User: A tyrosine sits amid the helical face that this 73-residue minibinder is modelled against, on an SIS domain-containing protein from Catenibacterium.

Target: MKLIQKLIQDIKQANKVYLYAHGDVRSVCYNIQRELQIYDIQTIICDADFNKDYHFLDNDLLIVLSTNGHSFHYNKRVIKRIKESHVDQWLITCNESITLCQNQIIVPLLDEKYSEYIIKYMIDILLLELQN

Starting design: EEFDLSANSSDSTYILEFDRRLVEHIKNNPDPGKGPDRDYFRKVLKKFLKQAKKNGAKKEEKVFKFLLDLLDQ

Here is the predicted structure of the unmutated complex.
């Protein structure tokens, strides 16, 4: 309960929302960007390599999507850059073992094949709070 | 609306039918500027949760309960 409402409030209050994902779940970032932009929330999809210097401000927000976290195992540099960024961060993942961001939401794993669908439906429901 | 989803190892049956109903609702929405509303999400999630419980589909039950709990926050 409280974590979801905190995420919604963080999104509403953010100067810019940055979205990062690698692999198949990255398509969900584009859906989120479109939805947030309807509500005039500035949304930037980070490059897949997380190489650009984004110059995060104190009131920016970073949301990381990862179904199982395997891309982070390959990319110690990306993990380091996320941890070293001084931006409020959320991780949405199916893997309870990942401790990457200050805040995280664990989505039930149904099947790796369909995990991105469940993340998408969670986001659809979360974004209903923006339709006030 | 009645549907008969069997409890089997095919996790995709529940998710695909759930997705189909959401897509159909959006297409038939009399207010095309709006996506699925909270009442529709709740109605469909409750139906799918009951069906998953009835059939012993434990993974699907967990997913639909997670989504329904999220909606009620």
């Amino acid at each position: 309960m409280k974590l979801i409402q905190k995420l919604i409030q963080d999104i509403k209050q953010a100067n810019k929302v940055y979205l990062y994902a690698h692999g198949d779940v990255r398509s969900v970032c584009y859906n989120i960007q479109r939805e947030l932009q309807i509500y005039d929330i500035q949304t930037i999809i980070c490059d897949a390599d997380f190489n650009k210097d984004y110059h995060f401000l104190d009131n920016d927000l970073l949301i990381v999507l990862s179904t199982n976290g395997h891309s982070f195992h390959y990319n110690k540099r990306v993990i380091k850059r996320i941890k070293e960024s001084h931006v409020d961060q959320w991780l949405i993942t199916c893997n309870e073992s990942i401790t990457l961001c200050q805040n995280q939401i664990i989505v039930p794993l149904l099947d790796e094949k369909y995990s991105e669908y469940i993340i998408k439906y969670m986001i659809d429901i979360l974004l209903l709070e923006l339709q006030n | 609306e009645e549907f008969d989803l069997s409890a089997n190892s095919s996790d995709s049956t529940y998710i695909l039918e759930f997705d189909r109903r959401l897509v159909e609702h959006i297409k038939n929405n009399p207010d095309p500027g709006k996506g699925p509303d909270r009442d529709y999400f709740r109605k469909v999630l409750k139906k799918f949760l009951k069906q998953a419980k009835k059939n012993g589909a434990k993974k699907e039950e967990k997913v639909f309960k997670f989504l329904l709990d999220l909606l009620d926050q």

How do they meet?

Reply: That tyrosine is the target's Tyr121, met by Phe18, Asp19 and Leu22 of binder helix 1. Helix 2 reaches the target's Leu128 and Glu129, while helix 3 covers its nonpolar Leu110, Ile118, Met122 and Ile125. Every structure and binding effect here is computed rather than measured.

User: Is the mutant with K59F and L67W a stronger binder?

Reply: No, it is predicted to be far weaker. In helix 3, Lys59 originally rests on the target's Leu110, and Leu67 fits among its Tyr121, Met122 and Ile125. The mutant has no reliable placement. Tryptophan may be too bulky for that hollow, though either edit could be responsible.

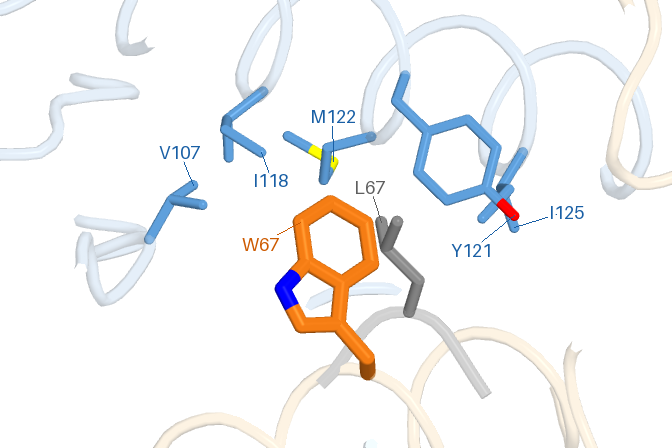
L67W near the target's Tyr121, Met122 and Ile125, with the old side chain gray, the new one orange and target residues blue. In every panel, a dashed line is a polar contact in that particular model; some don't hold up in repeat predictions, and the text doesn't count them.

User: Is F18I likely to make the binder stickier toward the target?

Reply: No, it is predicted to be much less sticky. Phe18 in helix 1 lies against the target's Tyr121, and with isoleucine no convincing complex emerges. Both side chains are hydrophobic, so this lone edit suggests that the flat ring or its reach matters.

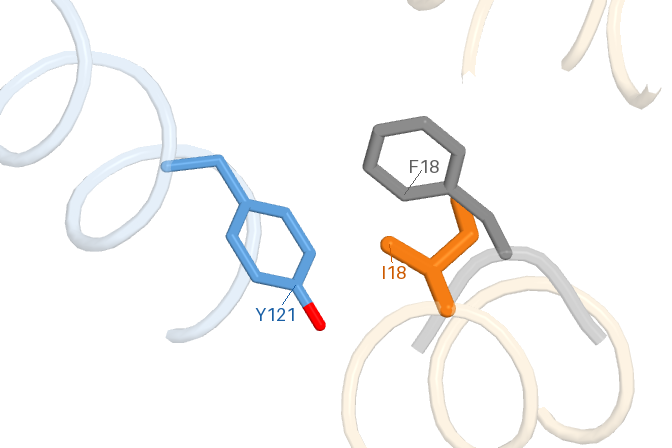
F18I beside the target's Tyr121.

User: What is the expected binding outcome of I15V with F41G?

Reply: Greatly diminished binding is expected. Ile15 in helix 1 touches the target's Leu110 and Tyr117, and Phe41 in helix 2 covers its Ile125 and Leu128. The mutant's position is uncertain. Both edits remove nonpolar surface, and glycine may also loosen the helix.

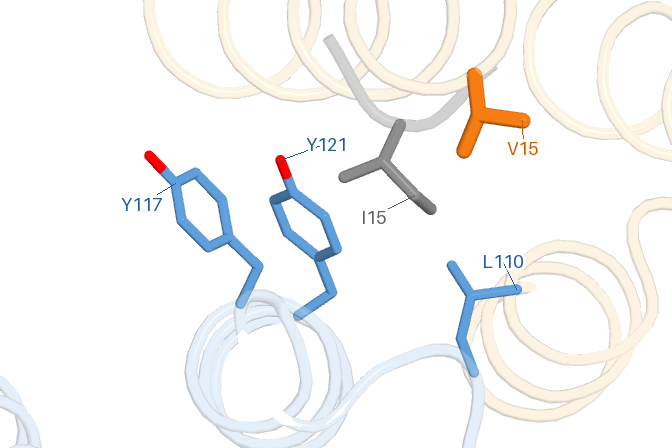
I15V, laid onto the earlier pose, near the target's Leu110, Tyr117 and Tyr121.

User: Is the F66W mutant a stronger binder?

Reply: Yes, it is predicted to be stronger, and it becomes the working design. Tryptophan in helix 3 meets the same target residues as phenylalanine, Val107, Pro108 and Met122, while the binder's Gln73 leaves target Ile4. The broader ring plausibly covers this nonpolar patch more fully.

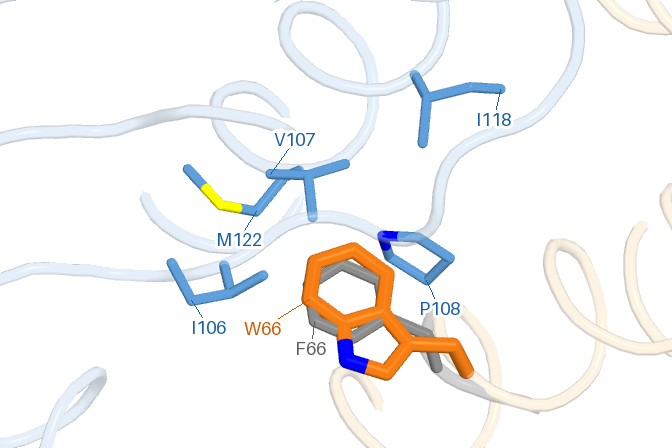
F66W near the target's Val107, Pro108 and Met122.

User: Are L22R and L67T likely to make that design stickier?

Reply: No, it is modelled as less sticky. Arg22 keeps leucine's contact with target Tyr121 and adds a salt bridge to target Asp124. But Thr67 only grazes the target's Tyr121 and Ile125, where leucine packs, and the binder's Asp19 loses its links to target Lys120 and Tyr121. Those losses may outweigh the gains.

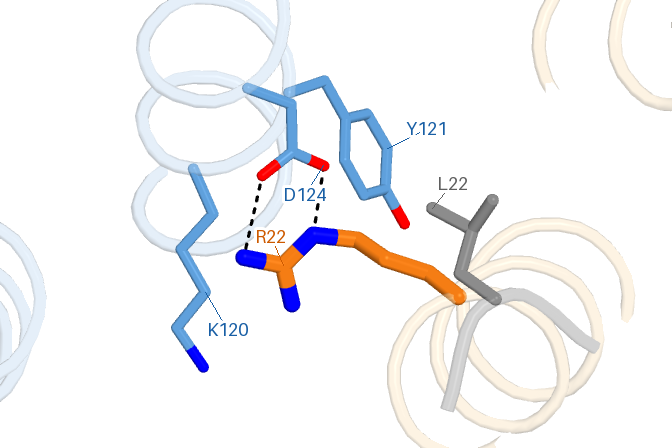
L22R near the target's Lys120, Tyr121 and Asp124.

User: What is the expected outcome of V63F?

Reply: Sharply diminished binding is expected. Val63 in helix 3 nestles against the target's Leu110 and Ile118. Phenylalanine keeps both and reaches target Tyr121, but the binder's Leu70 comes off target Met122. The ring may prop the helix away from the surface.

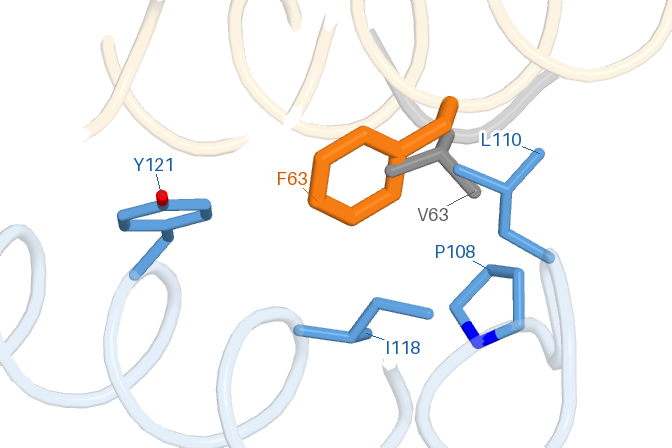
V63F among the target's Leu110, Ile118 and Tyr121.

User: Is the mutant with D19E and L70E a stronger binder?

Reply: No, it is computed to be far weaker. In the working design, Asp19 hydrogen-bonds to the target's Tyr121 and pairs with its Lys120, while Leu70 sits against its Ile4, Met122 and Ile125. The mutant finds no dependable fit. Burying a charge at position 70 is probably costly, and a longer acid at 19 may misalign the polar bonds.

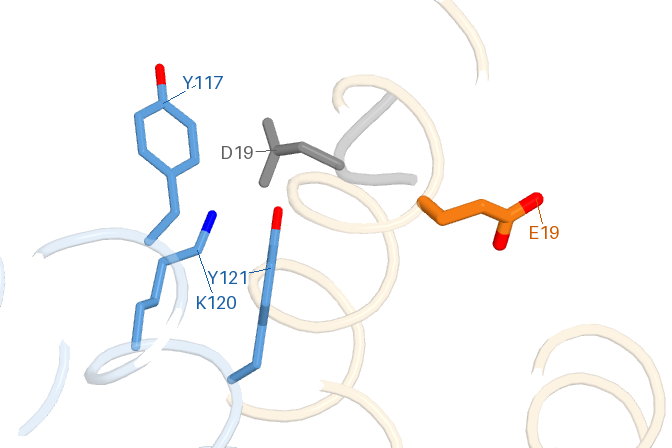
D19E, laid onto the earlier pose, near the target's Tyr117, Lys120 and Tyr121.

User: Are L71F and D72S likely to make the binder stickier?

Reply: Yes, it is predicted to be stickier, and both edits join F66W in the working design. In the binder's tail, Phe71 keeps leucine's contact with target Ile125 and extends to target Glu129. Ser72 hydrogen-bonds to that glutamate, whereas Asp72 has no steady partner. The binder's Phe41, Val63 and Trp66 also gain packing. The larger ring and the swap of an acid for a hydroxyl beside a negative charge may both help.

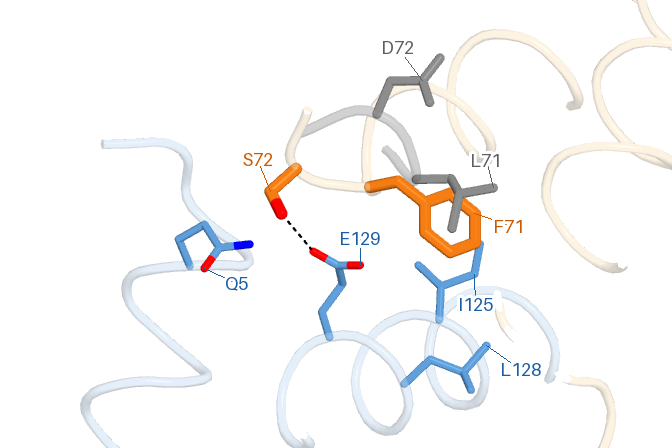
L71F and D72S near the target's Ile125, Leu128 and Glu129.

User: What is the expected outcome of F41W with K62L?

Reply: Much poorer binding is expected. Phe41 spans the target's Tyr121, Asp124, Ile125 and Leu128, but tryptophan retains only Leu128. In helix 3, Lys62 skims target Pro108, whereas leucine meets target Leu110. The whole binder shifts, perhaps to accommodate the larger ring, although the edits cannot be separated.

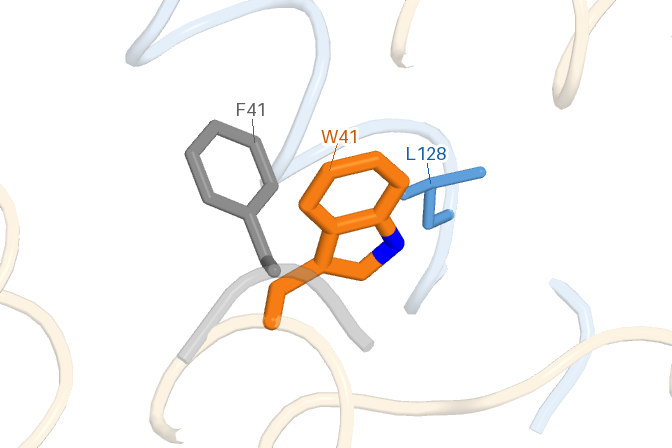
F41W by the target's Leu128, with the old binder laid onto the new pose.

User: Do L70H and F71Y give a stronger binder?

Reply: No, the prediction is a far weaker one, with no trustworthy docking. Leu70 normally contacts the target's Ile4, Met122 and Ile125, and Phe71 its Ile125 and Glu129. Both edits bring polar groups to a largely greasy surface, where they may lack hydrogen-bond partners.

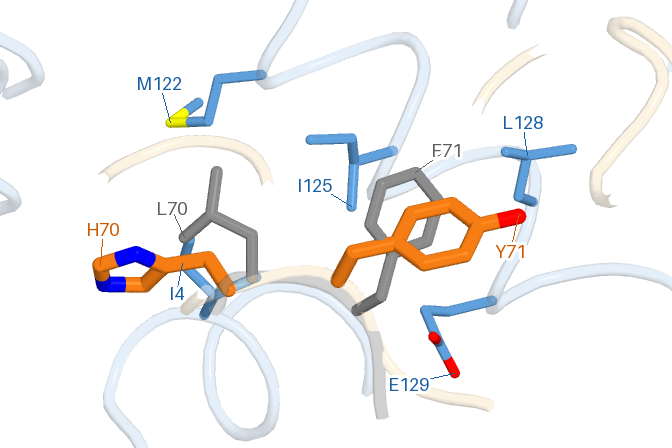
L70H and F71Y near the target's Ile4, Met122, Ile125 and Glu129.

User: Are R38Y and K59I likely to make it stickier?

Reply: No, it is modelled as far less sticky. Arg38 in helix 2 forms a salt bridge with target Glu129, while Lys59 just brushes target Leu110. The mutant's contacts are unresolved, but tyrosine cannot supply arginine's positive charge, which is one plausible cause.

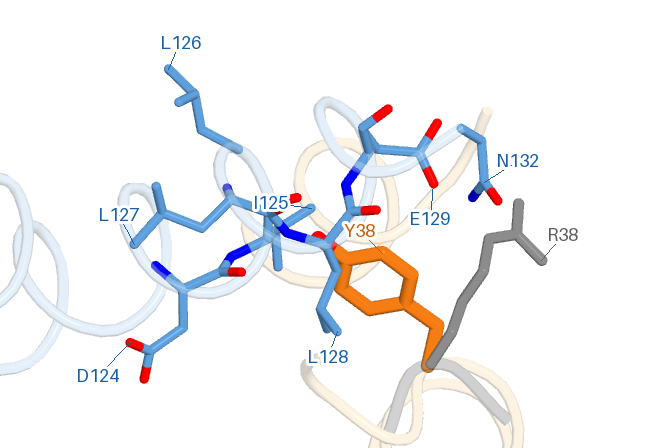
R38Y, laid onto the earlier pose, near the target's Leu128, Glu129 and Asn132.

User: What is the expected outcome of D19Q with D69N?

Reply: Binding is expected to fall steeply. Asp19 lies against the target's Tyr117 and Tyr121 and hydrogen-bonds to the latter, while glutamine hardly reaches either. Asp69 in helix 3 has a backbone hydrogen bond with target Lys2 that the mutant lacks. The acids may suit these lysine-flanked spots better than neutral amides.

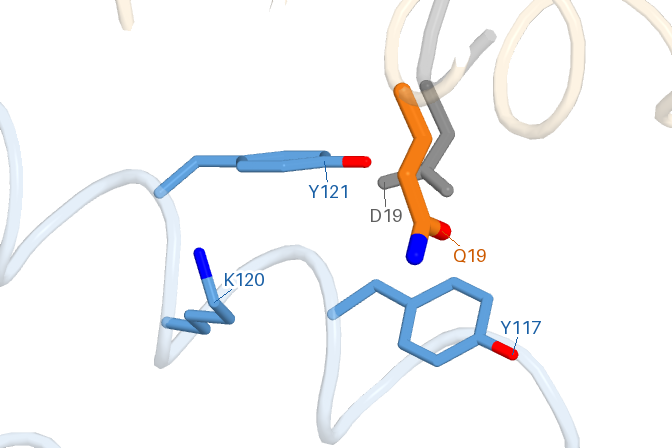
D19Q near the target's Tyr117, Lys120 and Tyr121.

User: Is the mutant with P36E and L67F a stronger binder?

Reply: No, it is predicted to be much weaker. Pro36 in helix 2 grazes target Leu128, and glutamate makes no lasting contact. Phe67 keeps leucine's target partners, Tyr121, Met122 and Ile125, and adds Ile118. The contacts alone do not explain the drop, though the ring may crowd the hollow.

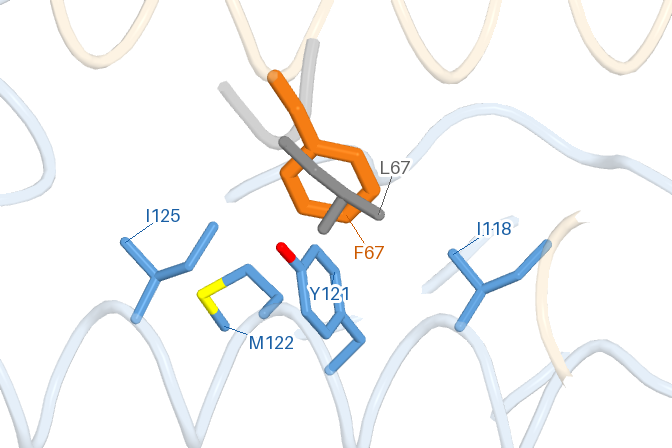
L67F among the target's Ile118, Tyr121, Met122 and Ile125.

User: Are E60D and F71I likely to make the binder stickier?

Reply: No, it is expected to be less sticky. Glu60 in helix 3 leans on target Leu110, which the shorter aspartate scarcely reaches. Ile71 holds target Ile125 but loses phenylalanine's contact with Glu129. Both edits seem to sacrifice reach.

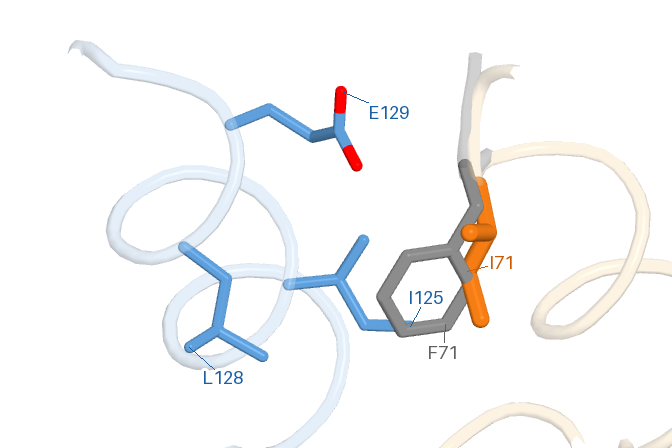
F71I near the target's Ile125, Leu128 and Glu129.

User: What is the expected outcome of I26D with P36E?

Reply: Improved binding is expected, and both edits enter the working design. Position 26 in helix 1 has no steady target contact before or after, and Glu36 gives up proline's faint touch on target Leu128, so contacts do not explain the gain. Since P36E is tolerated here, L67F looks the likelier cause of the earlier drop.

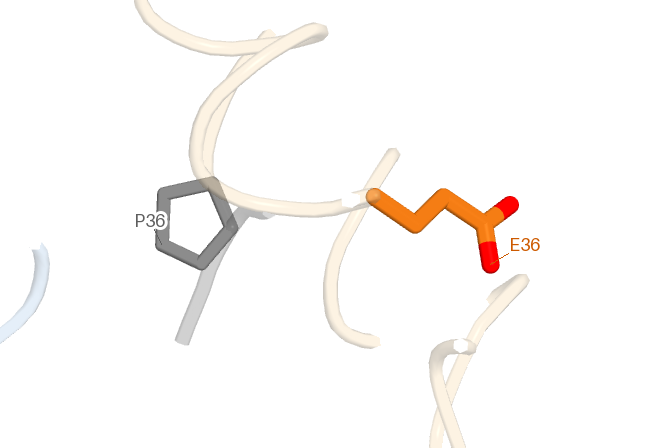
P36E, with the old binder laid onto the new pose and no target residue close enough to draw.

User: Is the mutant with F3L and D37Q a stronger binder?

Reply: No, it is predicted to bind about as well, so neither edit is kept. Position 3, in a binder loop, has no steady target contact either way. Gln37 in helix 2 settles on target Leu128, which aspartate only skims. Other contacts appear, but the binder's Val63 loses target Leu110, so the changes may cancel.

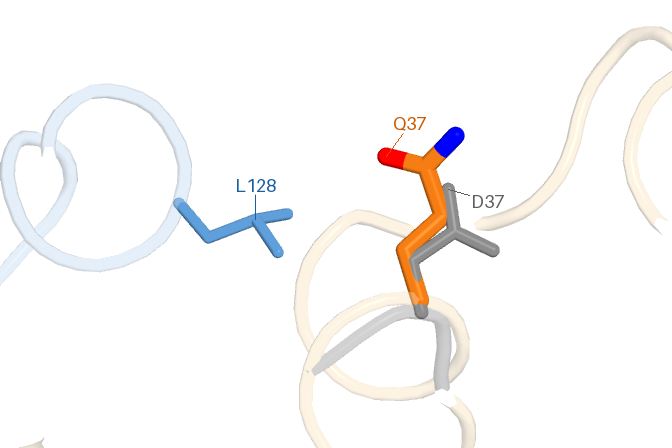
D37Q beside the target's Leu128.

User: Which design comes out best overall?

Reply: The one carrying I26D, P36E, F66W, L71F and D72S. It has a confidently modelled interface and is predicted to bind far better than the start.

Final design: EEFDLSANSSDSTYILEFDRRLVEHDKNNPDPGKGEDRDYFRKVLKKFLKQAKKNGAKKEEKVFKWLLDLFSQ

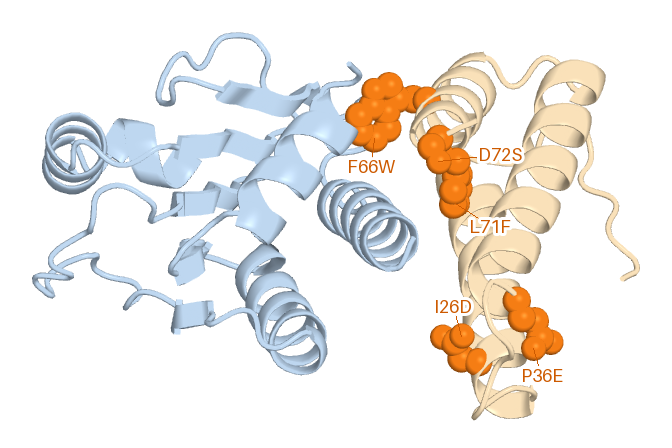
The final complex, with the target pale blue, the binder pale orange and side chains that differ from the start as orange spheres.

User: What does this target want from a binder?

Reply: The predictions favor closely fitted nonpolar packing edged with polar bonds. Around the target's Tyr121, they favor the binder's Phe18 and Phe41 rings and a hydrogen-bonding Asp19, with Ile15 nearby. Along helix 3, they favor compact aliphatic Val63, Leu67 and Leu70, and a broad Trp66 over the target's Val107 and Pro108. At target Glu129, they favor a positive Arg38, an aromatic Phe71 and a small, polar Ser72.

They disfavor losing the ring at binder position 18, adding bulk at 63 or 67, shrinking 67, putting glycine or tryptophan at 41, and placing polar groups at 70. The lessons at 18, 63 and 66 rest on single edits, while the rest are inferred from pairs.